Scientist: The target is the DUF3558 domain-containing protein from Mycobacteroides franklinii.

Target sequence: MPAPHPPPDEHSDGTPFEPCTAFTAEELRGWGVDPSTVDDMSVEMHNLIRGCAWWQTNESWSLTINVLNASVERYLRPDKLLKLQEPVTVGGLSGAVNSSSGRQIHCDIVLPSRKAVVFFSVRVTSGREGALLVPDACNKAVDVATAVAGRLPQ

Starting binder: MDLLDKIKIEIAEEVKEELKGETSDKTKFRIFKEVTIKVFKQADPEFGNDLEEIQFYINMFINNDDDIIDEQ

Predicted structure:
Amino acid sequence: MPAPHPPPDEHSDGTPFEPCTAFTAEELRGWGVDPSTVDDMSVEMHNLIRGCAWWQTNESWSLTINVLNASVERYLRPDKLLKLQEPVTVGGLSGAVNSSSGRQIHCDIVLPSRKAVVFFSVRVTSGREGALLVPDACNKAVDVATAVAGRLPQ
Amino acid sequence: MDLLDKIKIEIAEEVKEELKGETSDKTKFRIFKEVTIKVFKQADPEFGNDLEEIQFYINMFINNDDDIIDEQ
Repeated sequence: MPAPHPPPDEHSDGTPFEPCTAFTAEELRGWGVDPSTVDDMSVEMHNLIRGCAWWQTNESWSLTINVLNASVERYLRPDKLLKLQEPVTVGGLSGAVNSSSGRQIHCDIVLPSRKAVVFFSVRVTSGREGALLVPDACNKAVDVATAVAGRLPQ
Repeated sequence: MDLLDKIKIEIAEEVKEELKGETSDKTKFRIFKEVTIKVFKQADPEFGNDLEEIQFYINMFINNDDDIIDEQ
């Protein structure tokens, strides 16, 4: 169990969705991560980001789900640091796919929720086990985001 | 050298120092996140009042560490 999160404030309250408490251990295990590995991903700087991360048992890959008061449009605006940046429809929602390392290694699926976005971020560590378990980070991120999309308040 | 390049370099140097020795991926990621937040805090005045840009880049950096950790 992660430490208690600070409550959202005006910089992080764009949606009531809370990734750190939204999922059962069974759901997390079904995606391939170990519920006991949960870690707090809140960013103290201006309270701009809240969320949690989970790791596969041997730490071969991880899932981070963050909430930001932002728009999908910002994540479709061109940026020199992104290798992949495209619109996507996931679970009936119009979102974005972003990657700075290439779709196989790292991928963010960005979906709207009220005045916020929710990130579904998958990162595969270097090593054979990670590539075997998650050969394509974007495919895994899409699978998780598809399962969750209907629970995101609009 | 632009601001984001300076930030990347500073993060990489500090992470390299803190990661001397074998460390689990979860520990590496936690250290990377902590250093990233620290460096962005130091660079905060250089972003002006552009909280959207700070948010965009700090989130991009903390979710994708391989360009920064593996550099040099």

Every structure and outcome here is a computed prediction, not an experimental measurement.

The first trial makes L51Q and N64H in the binder's third helix. Is predicted binding up, down or flat?

Colleague: Down, so the starting design remains the parent. L51 rests against the target's H46, whereas glutamine touches H11. Histidine at 64 hydrogen-bonds to the target's H106 but gives up asparagine's bonds to S100 and S101. Either exchange could be responsible.

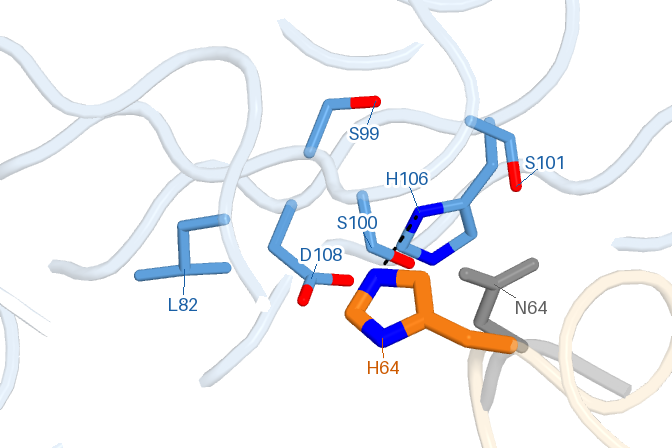
N64H near target S100, S101 and H106, with the old side chain gray, the new one orange and target residues blue. Only one of the repeated predictions is pictured each time, with dashes for its possible hydrogen bonds; the description keeps to bonds found in a majority of the models.

Scientist: With K26R in helix 2 and N64M, is the variant a stronger binder?

Colleague: No, it is predicted to bind about as well, and the parent stays. Arginine keeps lysine's packing on the target's T37 and W55 and adds a salt bridge to D39. Methionine trades side-chain hydrogen bonds for packing on the target's S100. Gains and losses may cancel.

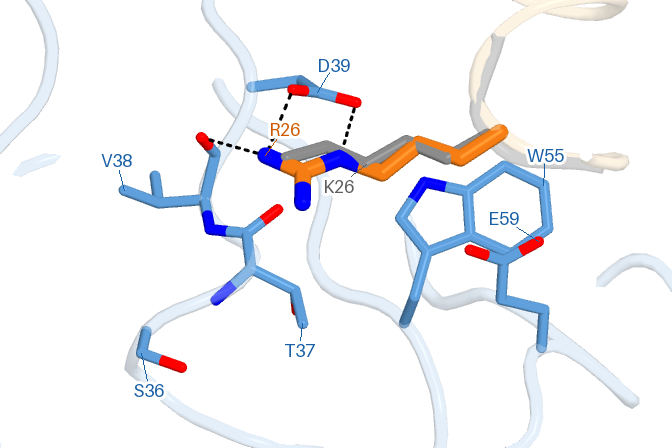
K26R near target T37, D39 and W55.

Scientist: Are Q55K and N59W, both in helix 3, likely to strengthen binding?

Colleague: No, they are predicted to weaken it greatly. Lysine loses glutamine's hydrogen bond to the backbone of the target's L48. Tryptophan reaches the target's F119 but drops asparagine's bond to N66. A charge beside leucines and a bulky ring against the sheet could both be costly.

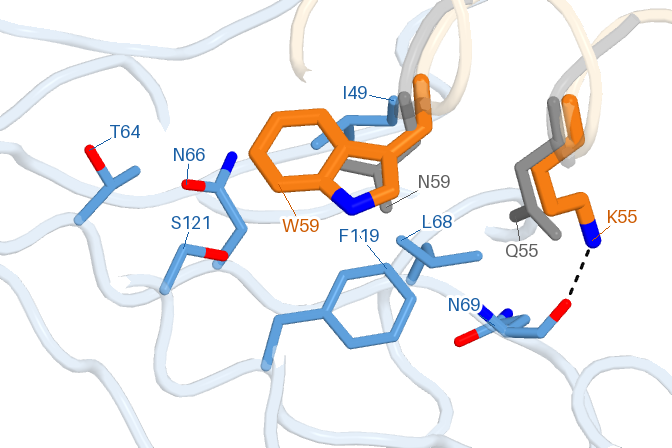
Q55K and N59W near target N66, L68 and F119.

Scientist: Is the variant with K26I, F40I, F56Y and D66S predicted to be the better binder?

Colleague: No, predicted worse. I26 keeps its packing, and Y56 adds a hydrogen bond to the target's D79. But I40 hardly reaches the target's M45, which phenylalanine covers, and S66 loses aspartate's bond to S101. Shortening those side chains may outweigh the new bond.

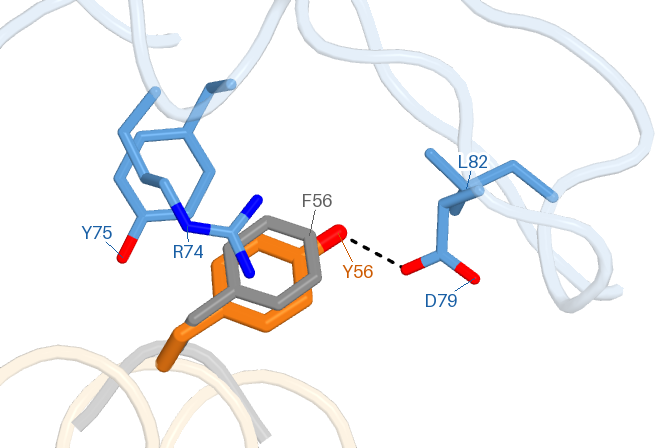
F56Y near target R74, Y75 and D79.

Scientist: Is binding better after K26H, L51T, E53W and Q55L, or not?

Colleague: Not. It's far worse in the prediction. Tryptophan removes E53's salt bridge to the target's R74, and leucine cannot make Q55's hydrogen bonds to the target backbone. H26 bonds to the target's D39 but leaves T37, while T51 moves from H46 to H11. The extra hydrophobic surface apparently doesn't compensate.

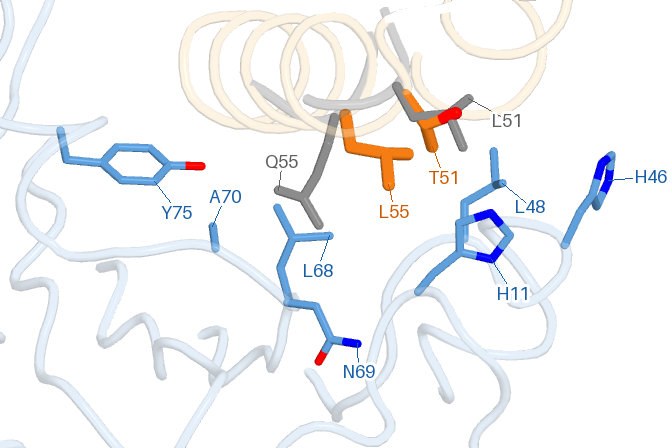
Q55L and L51T near target H11, H46, L48 and L68.

Scientist: Do S24A, D25S, D44W and N64Q reduce the binder's affinity?

Colleague: Yes, predicted affinity decreases. Just before helix 2, alanine loses S24's hydrogen bond to the target's E59, though S25 keeps its backbone bond there. At the helix's far end, W44 packs on the target's H46 without aspartate's hydrogen bond. Q64 also forfeits the bonds to the target's S100 and S101, so polar losses may be adding up.

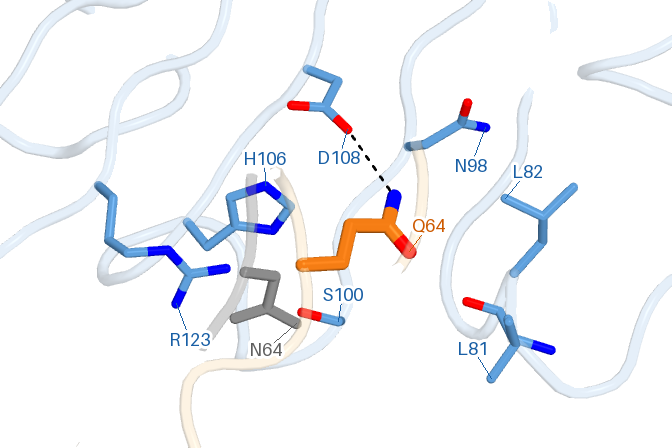
N64Q near target S100, H106 and R123.

Scientist: Predicted binding after K33D and E53S: up, down or flat?

Colleague: Sharply down. In helix 2, K33 lies against the target's M41 and bonds to the S42 backbone. Aspartate abandons both for a salt bridge with R123. Serine at 53 loses the pairing with the target's R74, so one new salt bridge doesn't seem to replace two existing anchors.

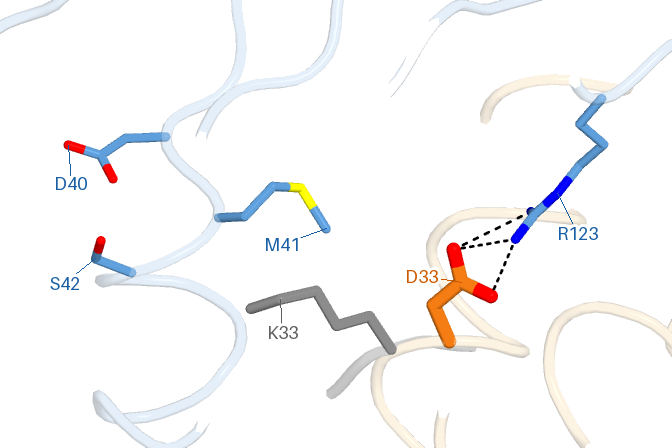
K33D near target M41, S42 and R123.

Scientist: Does combining K41I, E52R, E53Q and N59Y give a stronger binder?

Colleague: No, a much weaker one is predicted, and the binder shifts position. I41 and Q53 lose salt bridges to the target's E44 and R74, and R52 leaves R74 too. Y59 exchanges its bond to the target's N66 for bonds to D108 and S121. Accommodating that ring may contribute to the shift.

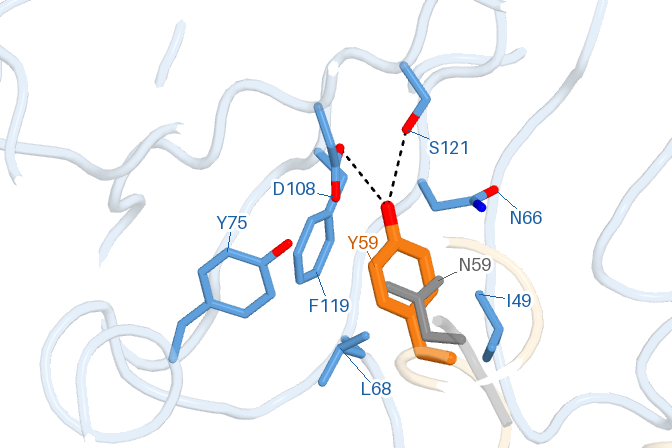
N59Y near target N66, D108 and S121.

Scientist: Are Q55A and D65Q, both in helix 3, likely to strengthen binding?

Colleague: Yes, the prediction improves, and this becomes the parent. Alanine loses glutamine's hydrogen bonds but still packs on the target's L48 and L68. Q65 gives up a salt bridge to the target's R123. Those losses don't explain a gain. Perhaps a small residue at 55 seats the helix better than lysine or leucine does, but neither substitution is tested alone.

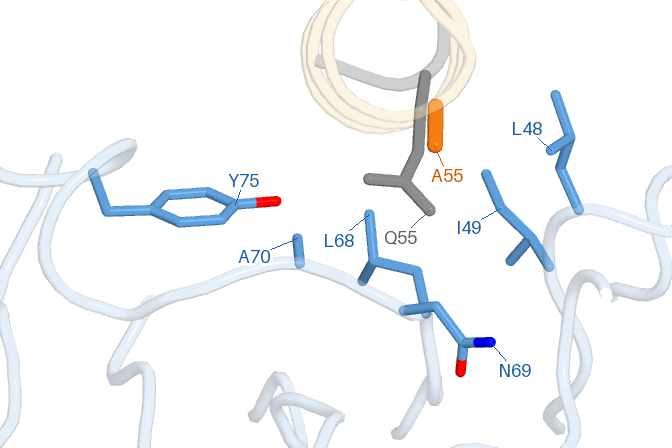
Q55A near target L48, L68 and N69.

Scientist: Is the variant with F29I, K41P, F56E and I58V predicted to be better?

Colleague: No, far worse, and it has no reliable predicted placement. In the parent, F29 packs against the target's M41, W55 and R123, F56 against R74, Y75 and L82, and I58 against V43, M45 and I49. Shrinking or charging these side chains probably undermines the packing, while proline may disrupt helix 2.

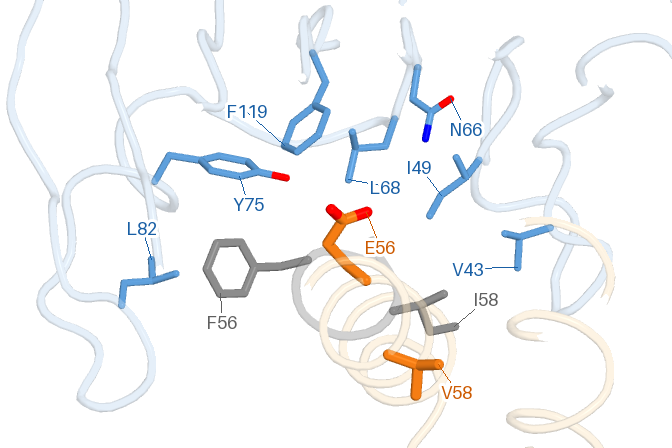
F56E and I58V, overlaid on the parent's pose, near target V43, I49, Y75 and L82.

Scientist: Is binding better after L51T and N64I, or not?

Colleague: Not. It's predicted to be worse. In this parent, L51 spans the target's H11, H46 and L48, but threonine reaches only L48. Isoleucine at 64 still touches the target's S100 but cannot replace asparagine's hydrogen bonds to S100 and H106. Both changes plausibly loosen helix 3.

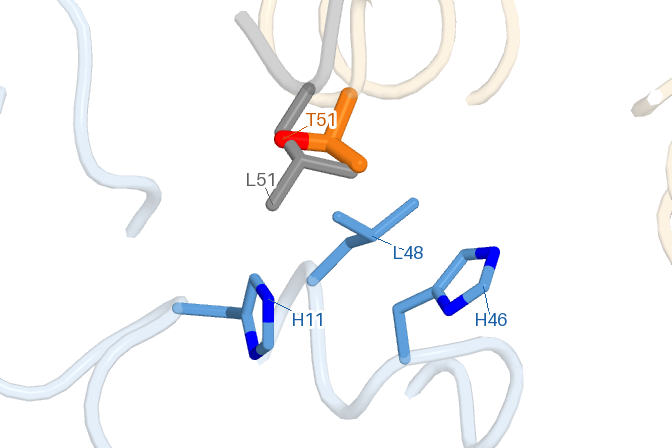
L51T near target H11, H46 and L48.

Scientist: Do D2E, E52K, N63D and N64H reduce affinity?

Colleague: Yes, modelled affinity falls. Near the N terminus, E2 loses the salt bridge to the target's K80, and K52 loses the bonds to S71. H64 keeps a bond to the target's S100. D63 gains hydrogen bonds but puts a negative charge beside the target's D108, which may cancel their benefit.

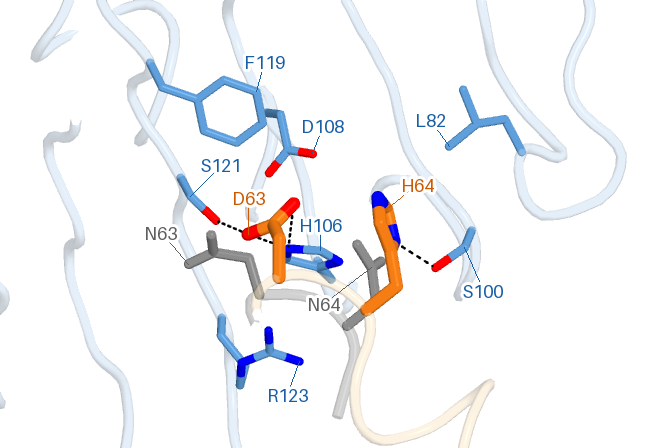
N63D and N64H near target S100, H106 and D108.

Scientist: Predicted binding after D2S, L4V, Y57N and N63A: up, down or flat?

Colleague: Down. S2 loses the salt bridge to the target's K80, and V4 loses a marginal contact with L81. N57 surrenders tyrosine's bonds to the target's R74 and D79 and its packing on L81. A63 retains contact with the target's F119 and H106, so the other changes look more suspect.

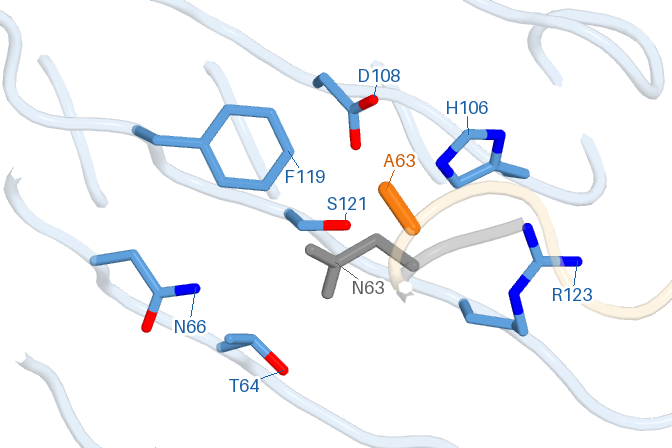
N63A near target H106, F119 and R123.

Scientist: With D44E, L51Y, N63A and N64H, is it a stronger binder?

Colleague: Yes, it is predicted stronger and becomes the parent. E44 preserves contacts with the target's M45 and H46, and Y51 covers H11, H46 and L48 as leucine does. A63 stays on the target's F119, while H64 bonds to H106 and now D108. N63A and N64H each appear in losing variants too, so any benefit seems to depend on context. Alanine may leave histidine room to reach the target's D108.

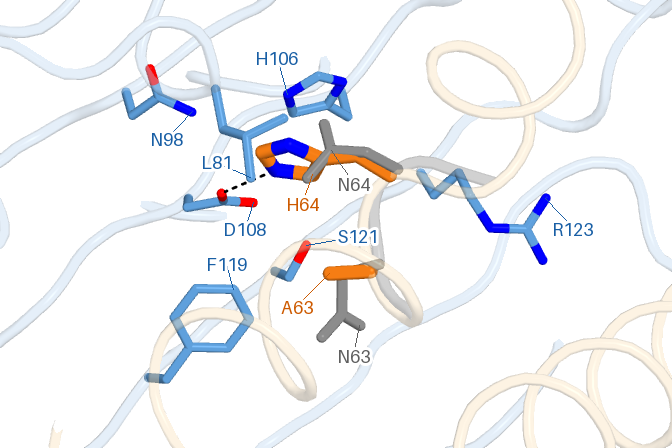
N63A and N64H near target H106, D108 and F119.

Scientist: Are H64F and D66P likely to strengthen binding?

Colleague: No, they are expected to weaken it greatly. Phenylalanine adds packing on the target's L81 and L82 but cannot hydrogen-bond to H106 or D108. Proline removes D66's salt bridge to the target's R123 and may distort helix 3.

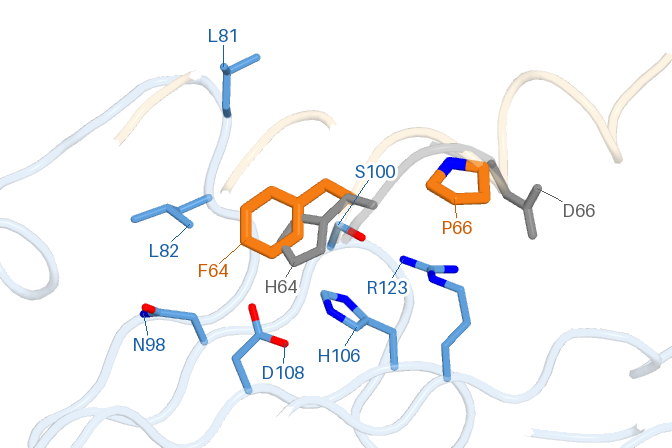
H64F and D66P near target L82, H106, D108 and R123.

Scientist: Is the variant with K26N, F29W, E53A and F56D predicted to be better?

Colleague: No, far worse, with the binder displaced. N26 loses lysine's bonds to the target's T37 and E59, and W29 keeps M41 and W55 but leaves R123. Alanine removes E53's salt bridge to the target's R74. D56 forms its own, but sacrifices the ring's packing on Y75 and L82, which charge apparently cannot replace.

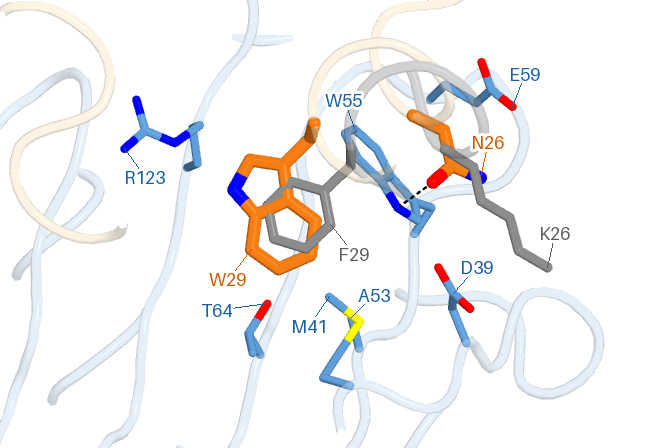
K26N and F29W near target M41, W55, E59 and R123.

Scientist: Is binding better after F40T, E44Q, F61Y and A63I, or not?

Colleague: Not. The prediction is much worse. T40 loses a faint contact with the target's M45, and Q44 loses the bond to H46. Y61 stays on the target's L81, while I63 adds contact with T64 and may crowd the sheet. These modest changes don't fully explain so large a drop.

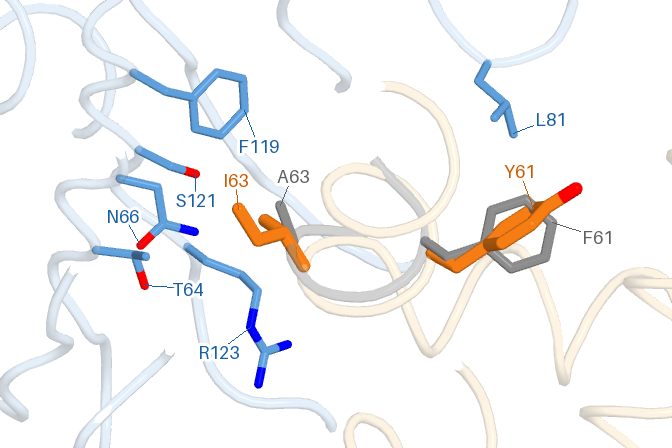
A63I and F61Y near target T64, L81 and F119.

Scientist: Do Y57K and N59E reduce affinity?

Colleague: No, predicted affinity holds about steady, and the parent stays. K57 replaces tyrosine's hydrogen bonds with a salt bridge to the target's D79 and still touches L81, though it sits near the positive R74. Glutamate at 59 keeps the bond to the target's N66, which both aromatic replacements lose.

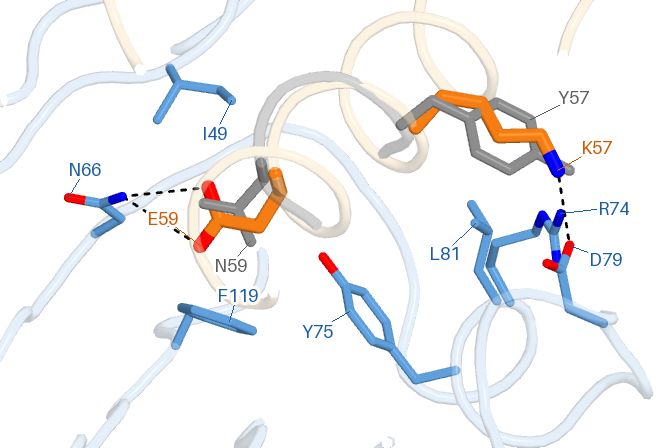
N59E and Y57K near target N66, R74, D79 and L81.

Scientist: Which design is best overall?

Colleague: The one carrying Q55A and D65Q, followed by D44E, L51Y, N63A and N64H. It is predicted to bind better than the start, with a confidently modelled interface.

Final binder: MDLLDKIKIEIAEEVKEELKGETSDKTKFRIFKEVTIKVFKQAEPEFGNDYEEIAFYINMFIAHQDDIIDEQ

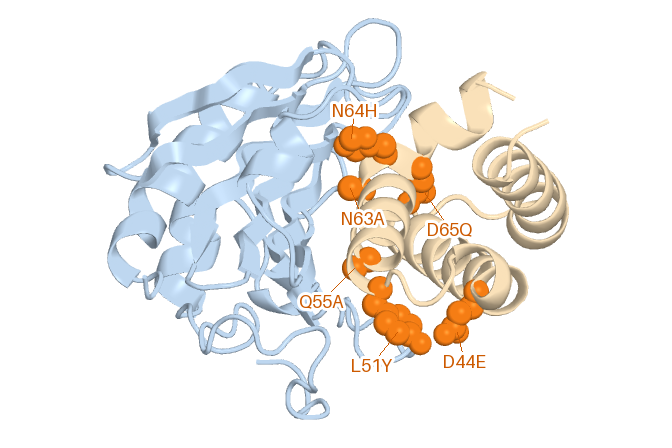
The final complex, with the target pale blue, the binder pale orange and side chains that differ from the start as orange spheres.

Scientist: What does this target want from a binder?

Colleague: The predictions favor hydrophobic packing from two helices, bordered by polar anchors, though every inference comes from combined substitutions. On helix 2, they favor F29 against the target's M41 and W55, long basic side chains at 26 and 33, and an acid at 44 beside the target's H46.

On helix 3, they favor leucine or tyrosine at 51, F56 against the target's Y75 and L82, and I58 against V43 and I49. Alanine suits 55 and, alongside H64, also 63. Position 59 seems to need a hydrogen bond to the target's N66. Binder E53 and D66 pair with the target's R74 and R123, and every variant replacing E53 is predicted far worse.

The predictions argue against bulky rings at 59, lysine or leucine at 55, acids at 56 or 63, prolines within the helices, and giving up polar anchors merely to add hydrophobic surface.